The target is bacterial 6,7-dimethyl-8-ribityllumazine synthase.

Target sequence: MFAIVCSNFYPQISKNLLKGCIKVFEENNIEQKSWKVIEVPGAFEIPLACQKLAKTKKYKVIIALGCVIKGQTGHYEMVCKACVEGIMKIMLNFEIPIIFEVLMVNDILHAEERAQTRDWSKNKGYIGGKMALEIHNL

Starting minibinder sequence: SLKEEVKALRIAVEAFVALGVKDKKIIKKQVKILDKEFDKLFDEIRKQIREVKRKKKKGELSDEEAEKKINFLNDQYHILQQAKGLLDNNFQ

Predicted complex (target, then binder):
């Protein structure tokens, strides 16, 4: 069973990443009941959600989707670091694979390119879904 | 200004949601109007980001000036994204 943790700070970006991930599952005949989507407000909340899911022992693979875009404040670097380090710690402590496709970019054009739905090979959610299936079959 | 237009669109969406309109015909018409305004402002932000990048490449803006402008535009994009999400969650 797969869990998808999806931050909602940039809802249209996250929706498109999720579409990419779900498209992989559909292409591979993975039933909808075999995955669950959990929404969180932002990337800073992703590690705790992943930890709660890991503790249930119901999921073989977790997929983290989200977007962090640099703004006028200095929060970008801190949020990115906290998200990456938190996920790494949880993955190692619980021995659970967490596919990391949280976009961390300087501008919205890069985010939109990496979440585009016109060419799935460029959609990080699609790439993450493929990686999740590969890891699940190990 | 872009900042004022983004704020006005956000306020318009919040006000429309707060009205609690139930008539599907009215909802569809108003959502279409608001979606056109979202499309306009998203495109304006994209255009301004491309212009900043072009000016930086030509040396007309320093790295610091370009970064400040892009960070401001990214903040406007965030405001629009949240307002669009609110509209969609309530009506689409």
């Amino acid at each position: 069973m797969f869990a998808i943790v999806c931050s909602n700070f940039y809802p249209q970006i996250s929706k498109n990443l999720l579409k990419g991930c779900i498209k992989v599952f559909e292409e591979n005949n993975i039933e909808q009941k075999s995955w669950k989507v959990i929404e969180v407000p932002g990337a800073f909340e992703i590690p705790l959600a992943c930890q709660k899911l890991a503790k249930t022992k119901k999921y073989k693979v977790i997929i983290a989707l989200g977007c962090v875009i640099k703004g006028q404040t200095g929060h970008y670097e801190m949020v990115c670091k906290a998200c990456v380090e938190g996920i790494m710690k949880i993955m190692l402590n619980f021995e659970i694979p967490i596919i990391f496709e949280v976009l961390m970019v300087n501008d919205i054009l890069h985010a939109e390119e990496r979440a585009q739905t016109r060419d799935w090979s460029k959609n990080k959610g699609y790439i993450g879904g493929k990686m999740a299936l590969e890891i699940h079959n190990l | 200004s872009l900042k004022e237009e983004v704020k006005a669109l956000r306020i318009a969406v919040e006000a429309f949601v707060a009205l609690g309109v139930k008539d599907k015909k009215i909802i569809k018409k108003q959502v279409k109007i608001l979606d056109k305004e979202f499309d306009k402002l998203f495109d304006e932000i994209r255009k301004q980001i491309r212009e900043v990048k072009r000016k930086k490449k030509k040396g007309e803006l320093s790295d610091e000036e370009a970064e400040k402008k892009i960070n401001f535009l990214n903040d406007q994009y965030h405001i629009l994204q949240q307002a669009k999400g609110l509209l969609d969650n309530n009506f689409q």

All structures and binding outcomes described here are computed predictions rather than measurements.

## Step 1: F42Q

F42Q ranks lower than the starting design, which remains the running best. Neither phenylalanine nor glutamine at this position on binder helix 2 holds a steady contact with the target. Elsewhere, binder Ile49 gains contact with target Asp107, and binder Asn74 hydrogen-bonds to the backbone of target Ile108. These additions do not explain the drop.

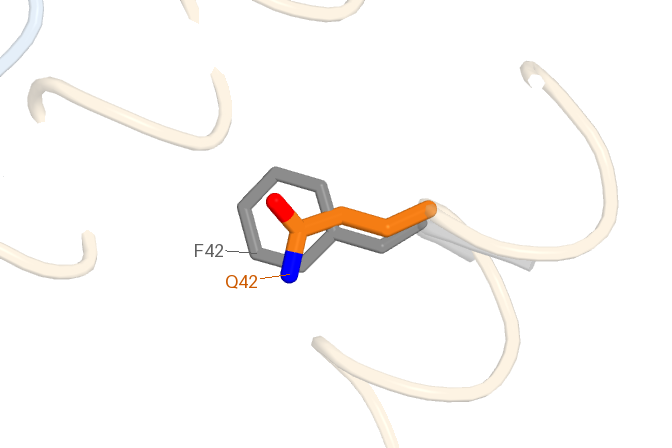
F42Q, with no target residue near enough to draw; close-ups show the old side chain in gray, the new one in orange and target residues in blue. Dashes in these pictures mark polar contacts in a single prediction; only those that persist from model to model count as bonds in the text.

## Step 2: K53Q/E67R/Y77F

K53Q/E67R/Y77F is predicted to be strongly deleterious and is dropped. The variant cannot be placed reliably on the target. In the running best, binder Lys53 and Glu67 form salt bridges with target Asp107 and Lys70, respectively, while binder Tyr77 hydrogen-bonds to target Glu112. The mutations neutralize one charge, reverse another and remove the tyrosine hydroxyl, and any of these could contribute.

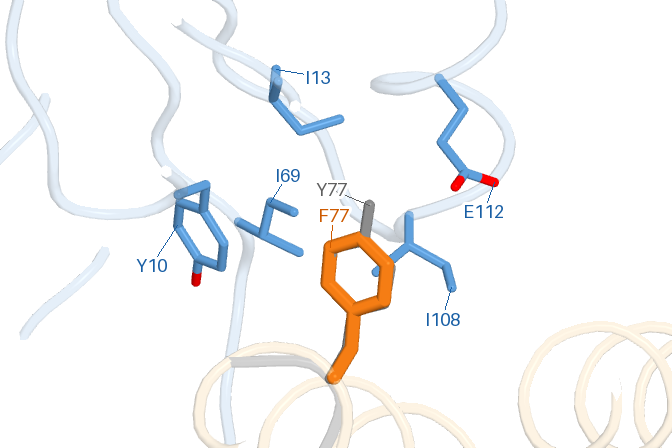
Y77F with target Tyr10, Ile13, Ile69, Ile108 and Glu112.

## Step 3: I49V/K57D

I49V/K57D is expected to enhance affinity and becomes the running best. On binder helix 2, Ile49 lies against target Ile108 and Leu109; the shorter valine stays hydrophobic and keeps the Leu109 contact. Binder position 57 has no lasting target contact as lysine or aspartate. The contacts do not account for the gain, and neither mutation can be credited alone.

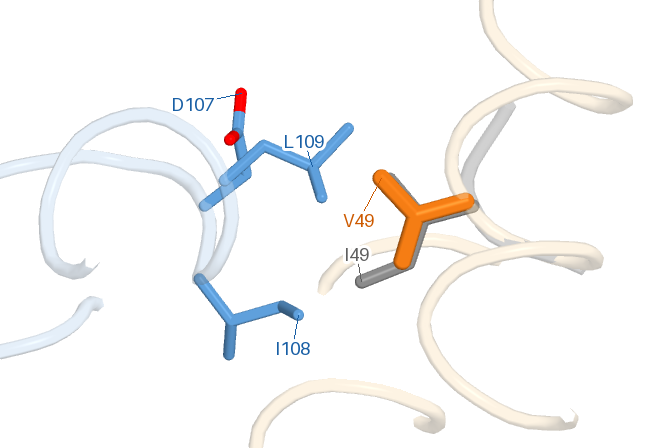
I49V beside target Asp107, Ile108 and Leu109.

## Step 4: K53I/Y77W/D88E

K53I/Y77W/D88E ranks lower than the running best and is set aside. Binder Ile53 only grazes target Asp107 and Leu109, losing the lysine's salt bridge. Trp77 keeps the tyrosine's packing and reaches target Ile13, but lacks the hydrogen bond to Glu112. Glu88 retains a hydrogen bond to target Gln12 and adds a salt bridge to Lys15. The lost polar interactions may outweigh the additions.

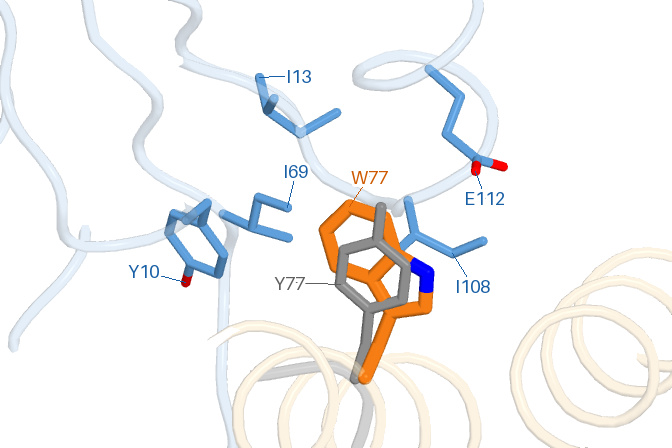
Y77W among target Tyr10, Ile13, Ile69, Ile108 and Glu112.

## Step 5: R46K/D88Q

R46K/D88Q is predicted to diminish binding, so the running best stands. Like arginine, binder Lys46 rests on target Leu109 and Glu112 and forms a salt bridge with the latter. Binder Gln88 hydrogen-bonds to target Gln12, as aspartate does. The unchanged contacts leave the result unexplained, though arginine's broader charged group or aspartate's negative charge may matter.

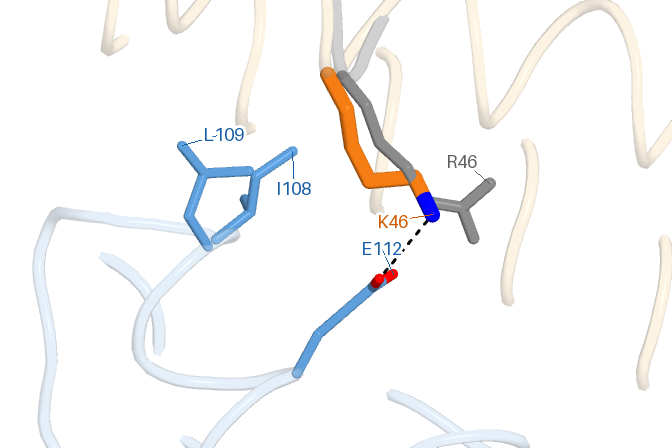
R46K next to target Ile108, Leu109 and Glu112.

## Step 6: R46L/R50W/F72L

R46L/R50W/F72L is expected to reduce affinity sharply and is not kept. No dependable binding pose emerges. In the running best, binder Arg46 and Arg50 lie against target Leu109, and binder Phe72 against target Gln72. Leucine cannot reproduce the salt bridge from Arg46 to target Glu112, a plausible cause, although the bulky Trp50 could also interfere.

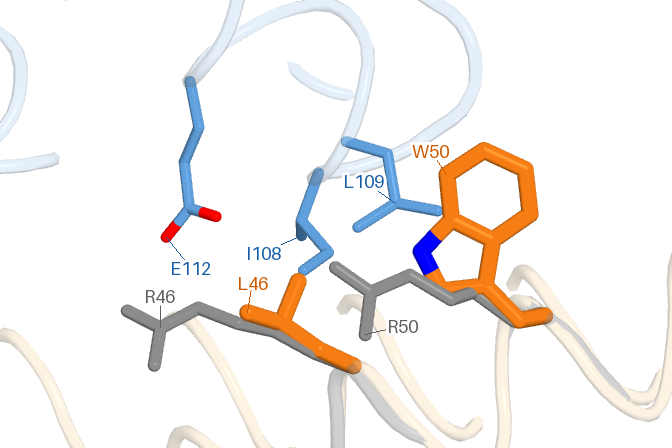
R46L and R50W laid onto the earlier design's pose, with target Ile108, Leu109 and Glu112.

## Step 7: F42Q

F42Q, now made in the I49V/K57D background, ranks lower and is discarded. Binder Phe42 has no steady target contact, and glutamine merely brushes target Gln12 and Glu112. The interface offers little explanation. Since the same mutation is also unfavorable in step 1, the phenylalanine may help support the binder's own helices.

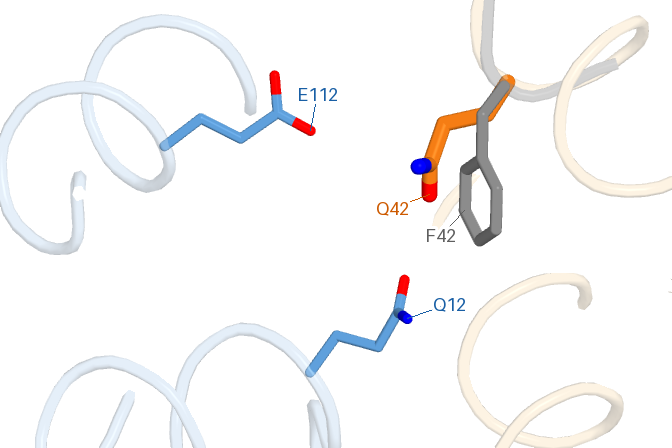
F42Q near target Gln12 and Glu112.

## Step 8: H78A

H78A is predicted to boost binding and joins the running best. On binder helix 3, His78 sits against the target's aromatic loop residues Phe9 and Tyr10, whereas alanine keeps only the Tyr10 contact. The polar imidazole may be a poor match for this surface, and alanine also favors helix formation. Here a mutation made alone improves the design despite touching less of the target.

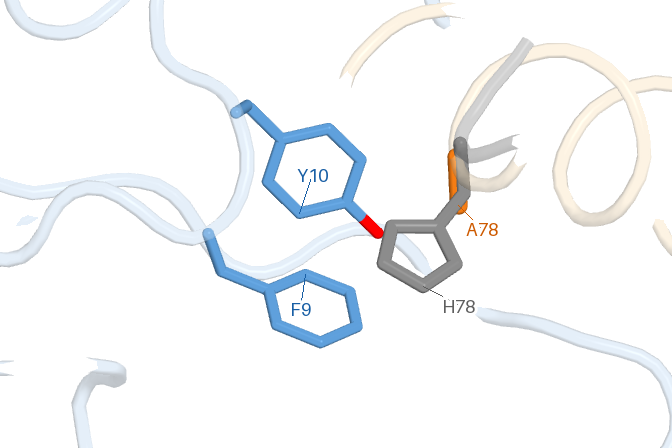
H78A facing target Phe9 and Tyr10.

## Step 9: D35N/K53N

D35N/K53N is predicted to be neutral, leaving the running best unchanged. Binder position 35 has no steady target contact before or after. At binder position 53, the salt bridge to target Asp107 becomes a hydrogen bond from asparagine, which suggests that an uncharged donor can serve this carboxylate.

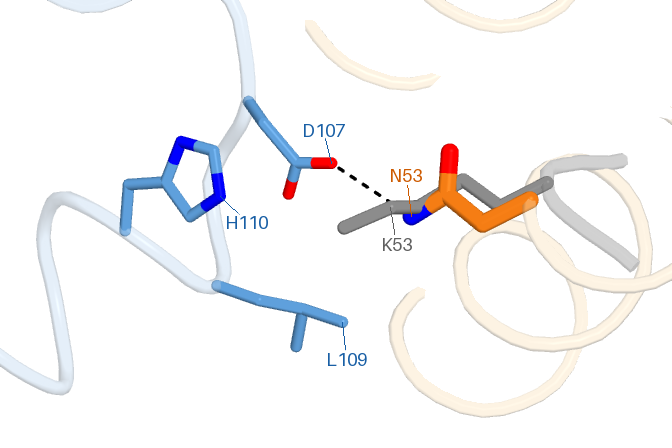
K53N with target Asp107, Leu109 and His110.

## Step 10: R46V/I70K

R46V/I70K ranks far lower and is dropped. Binder Val46 still touches target Leu109 but loses both the packing and the salt bridge with Glu112. Binder position 70 only skims target Asn106 as either residue. Elsewhere, binder Arg50 settles against target Leu109, and binder Phe72 leaves target Gln72. Losing the Glu112 pairing is a likely cause, although I70K may contribute.

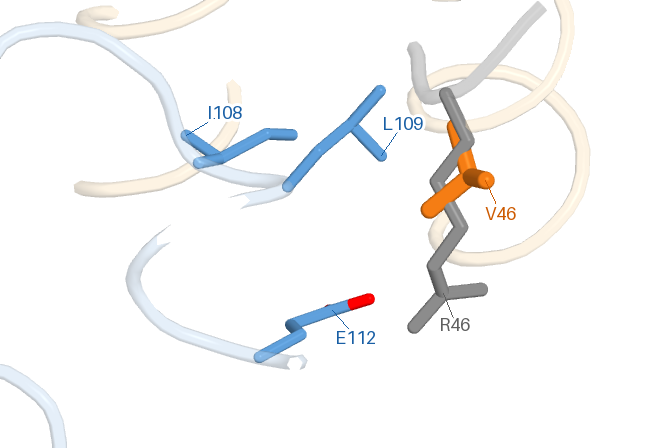
R46V beside target Ile108, Leu109 and Glu112.

## Step 11: N74A/Y77N

N74A/Y77N is predicted to diminish binding severely, and the running best stays. The variant's position on the target is uncertain. Binder Asn74 normally touches target Ile69 and hydrogen-bonds to the backbone of Lys70 and Asn106, bonds that an alanine side chain cannot make. Binder Tyr77 fits among target Tyr10, Ile69, Ile108 and Glu112, a space that asparagine is probably too small and polar to fill.

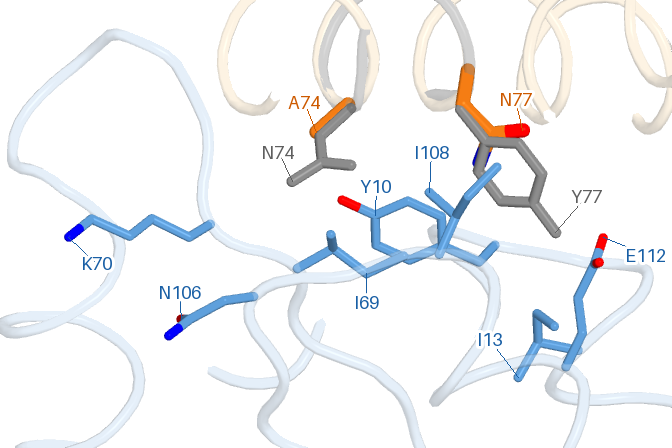
N74A and Y77N laid onto the earlier design's pose, with target Tyr10, Ile69, Lys70, Asn106, Ile108 and Glu112.

## Step 12: F42Y/N74F

F42Y/N74F is expected to reduce affinity greatly and is not carried forward. It yields no reliable pose. Binder Phe42 has only a glancing contact with target Gln12, whereas binder Asn74 bonds to the target backbone at Lys70 and Asn106. A large ring unable to make those bonds seems the likelier problem, but the two mutations are not separated.

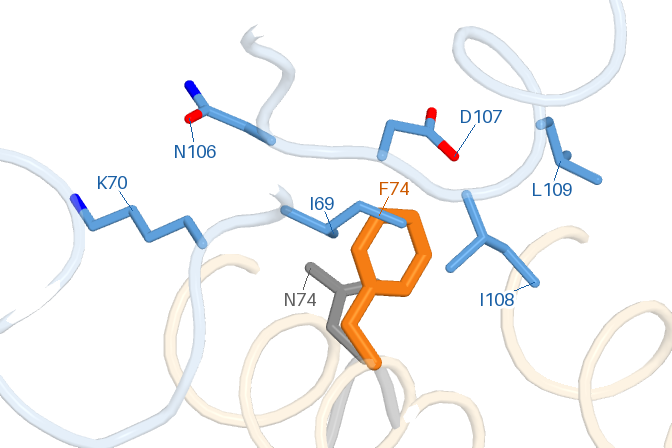
N74F laid onto the earlier design's pose, among target Ile69, Lys70, Asn106, Asp107, Ile108 and Leu109.

## Step 13: K53N

K53N alone ranks level with the running best and is not adopted at this step. Binder Asn53 again hydrogen-bonds to target Asp107 in place of the lysine's salt bridge. With the mutation isolated, the positive charge appears dispensable, at least when a polar contact remains.

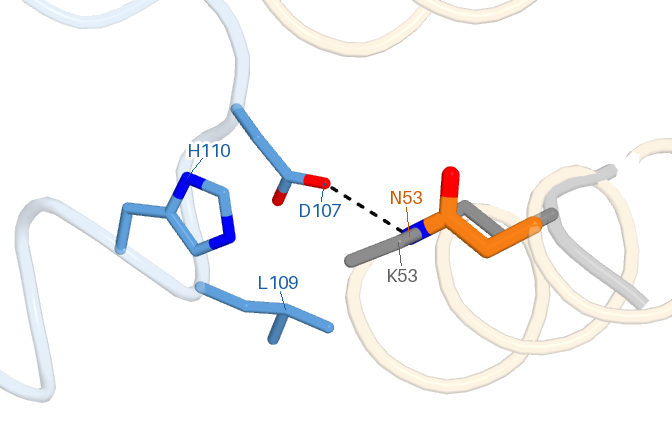
K53N alongside target Asp107, Leu109 and His110.

## Step 14: R50K/F72Y/N74F

R50K/F72Y/N74F is predicted to be highly deleterious and is set aside. No convincing complex is modelled. Binder Arg50 only just reaches target Leu109, and binder Phe72 rests on target Gln72; both receive conservative replacements. N74F is shared with step 12, strengthening the inference that the target loops around Lys70 and Asn106 need a compact hydrogen-bonding partner.

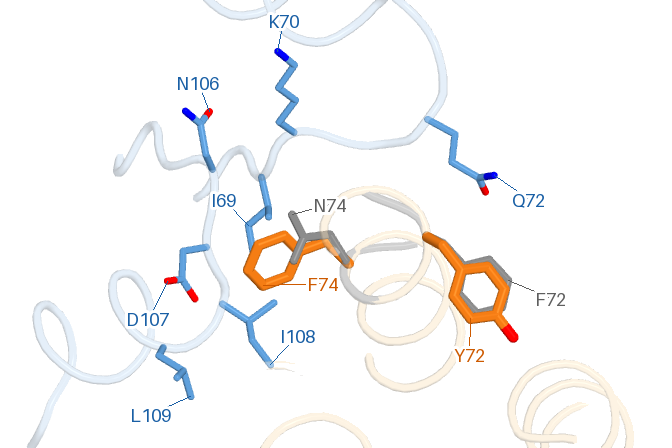
N74F and F72Y laid onto the earlier design's pose, with target Ile69, Lys70, Gln72, Asn106 and Ile108.

## Step 15: F72V/G85F

F72V/G85F ranks lower, so the running best holds. Binder Val72 keeps the contact with target Gln72, and Phe85 lies against target Pro11, which glycine hardly reaches. Binder Asp75 gains a hydrogen bond to target Gln72, while binder Lys84 loses contact with target Gln12. The contacts give no clear cause; the new ring may crowd its neighbors, or valine may suit helix 3 poorly.

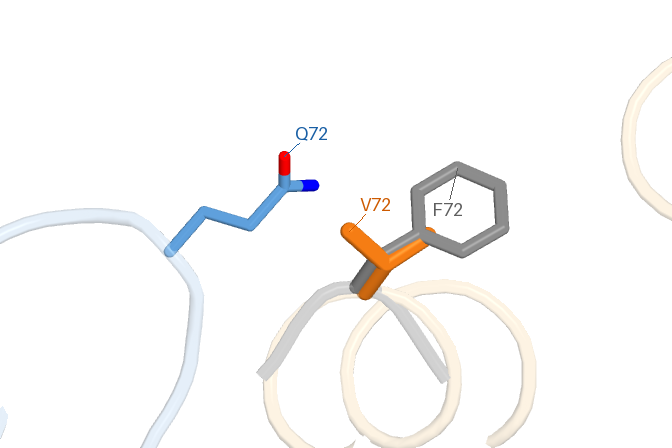
F72V against target Gln72.

## Step 16: F72L/A78L

For F72L/A78L the predicted effect is neutral, and neither mutation is kept. Binder Leu72 still meets target Gln72, and Leu78 touches target Phe9 as well as Tyr10. Binder Asp75 and Asp88 gain hydrogen bonds to target Gln72 and Gln12, respectively, while Asp75 loses its packing against Gly71. Unless the mutations offset each other, position 78 has room for a larger nonpolar residue, so size alone probably does not explain step 8.

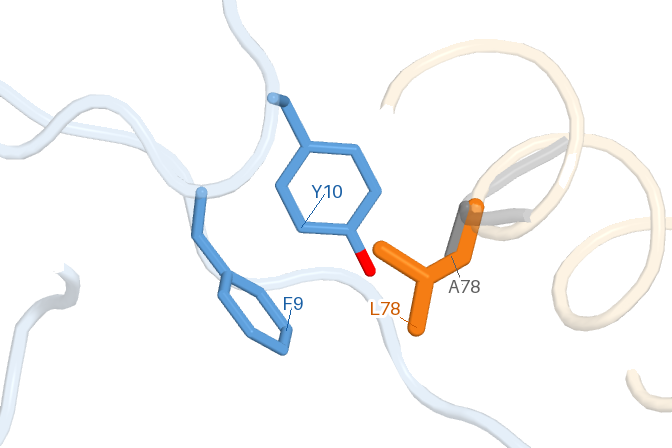
A78L facing target Phe9 and Tyr10.

## Step 17: I45V/K53N/N89R

I45V/K53N/N89R is predicted to be beneficial and becomes the running best. Binder position 45 only grazes target Ile108 as either residue, position 89 has no steady target contact, and Asn53 trades the salt bridge to target Asp107 for a hydrogen bond. Because K53N alone is neutral, the gain presumably involves I45V, N89R or the combination, in a way the contacts do not reveal.

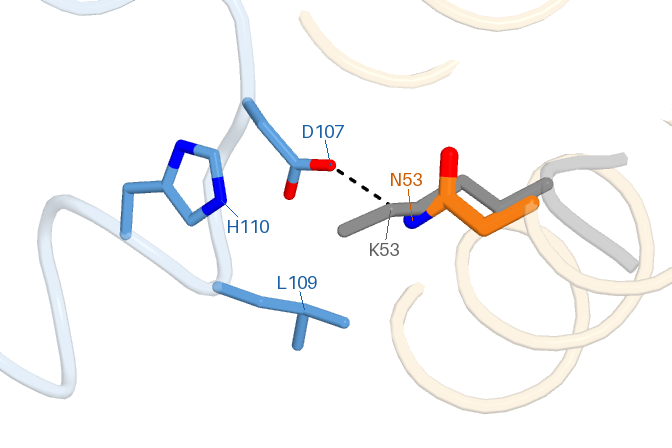
K53N near target Asp107, Leu109 and His110.

## Step 18: R46Y/Y77D

R46Y/Y77D ranks far lower than the running best and is dropped. The variant has no trustworthy pose. Binder Arg46 and Tyr77 both engage target Glu112, through a salt bridge and a hydrogen bond. Tyrosine at 46 removes the positive charge, while aspartate at 77 would put a negative one near Glu112 and the hydrophobic Ile69 and Ile108. Either could disrupt the interface.

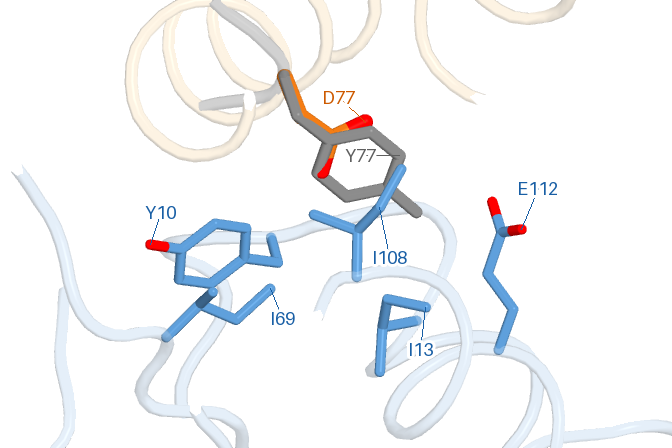
Y77D laid onto the earlier design's pose, with target Tyr10, Ile13, Ile69, Ile108 and Glu112.

## Final design and what the target favors

The overall best design comes from step 17 and carries I45V/I49V/K53N/K57D/H78A/N89R. It ranks far higher than the start, and its interface is modelled with confidence.

Final sequence: SLKEEVKALRIAVEAFVALGVKDKKIIKKQVKILDKEFDKLFDEVRKQVREVNRKKDKGELSDEEAEKKINFLNDQYAILQQAKGLLDRNFQ

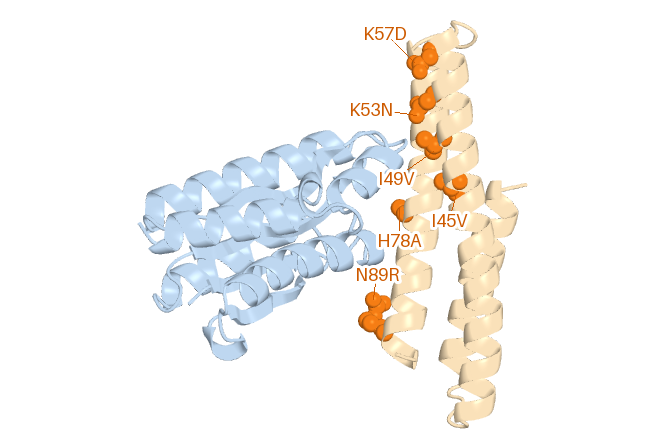
The final complex, with the target in pale blue, the binder in pale orange and side chains that differ from the start as orange spheres.

The predictions favor a core built on binder Arg46, Asn74 and Tyr77. Arg46 lies along target Leu109 and pairs with Glu112. Asn74 offers a compact amide to the target backbone at Lys70 and Asn106. Tyr77 sets its ring among target Tyr10, Ile69 and Ile108 and its hydroxyl toward Glu112. Every variant altering one of these ranks lower, though always with other mutations present.

Around that core, the predictions favor a nonpolar residue at binder position 78, facing target Tyr10, with alanine the best supported. Valine at 49 suffices against target Ile108 and Leu109, and either lysine or asparagine at 53 suits target Asp107. The final design also keeps binder Glu67 paired with target Lys70; Asn71, Phe72 and Asp75 along the target's Gly71–Gln72 loop; and Gln81, Gln82, Lys84 and Asp88 along its Phe9–Gln12 stretch. These positions are tested only in combination or not at all.

The predictions argue against removing the binder's partners for target Glu112, putting a bulky ring at 74 or a small polar residue at 77, and replacing Phe42 with glutamine. Extra contacts alone are no reliable route to a higher rank.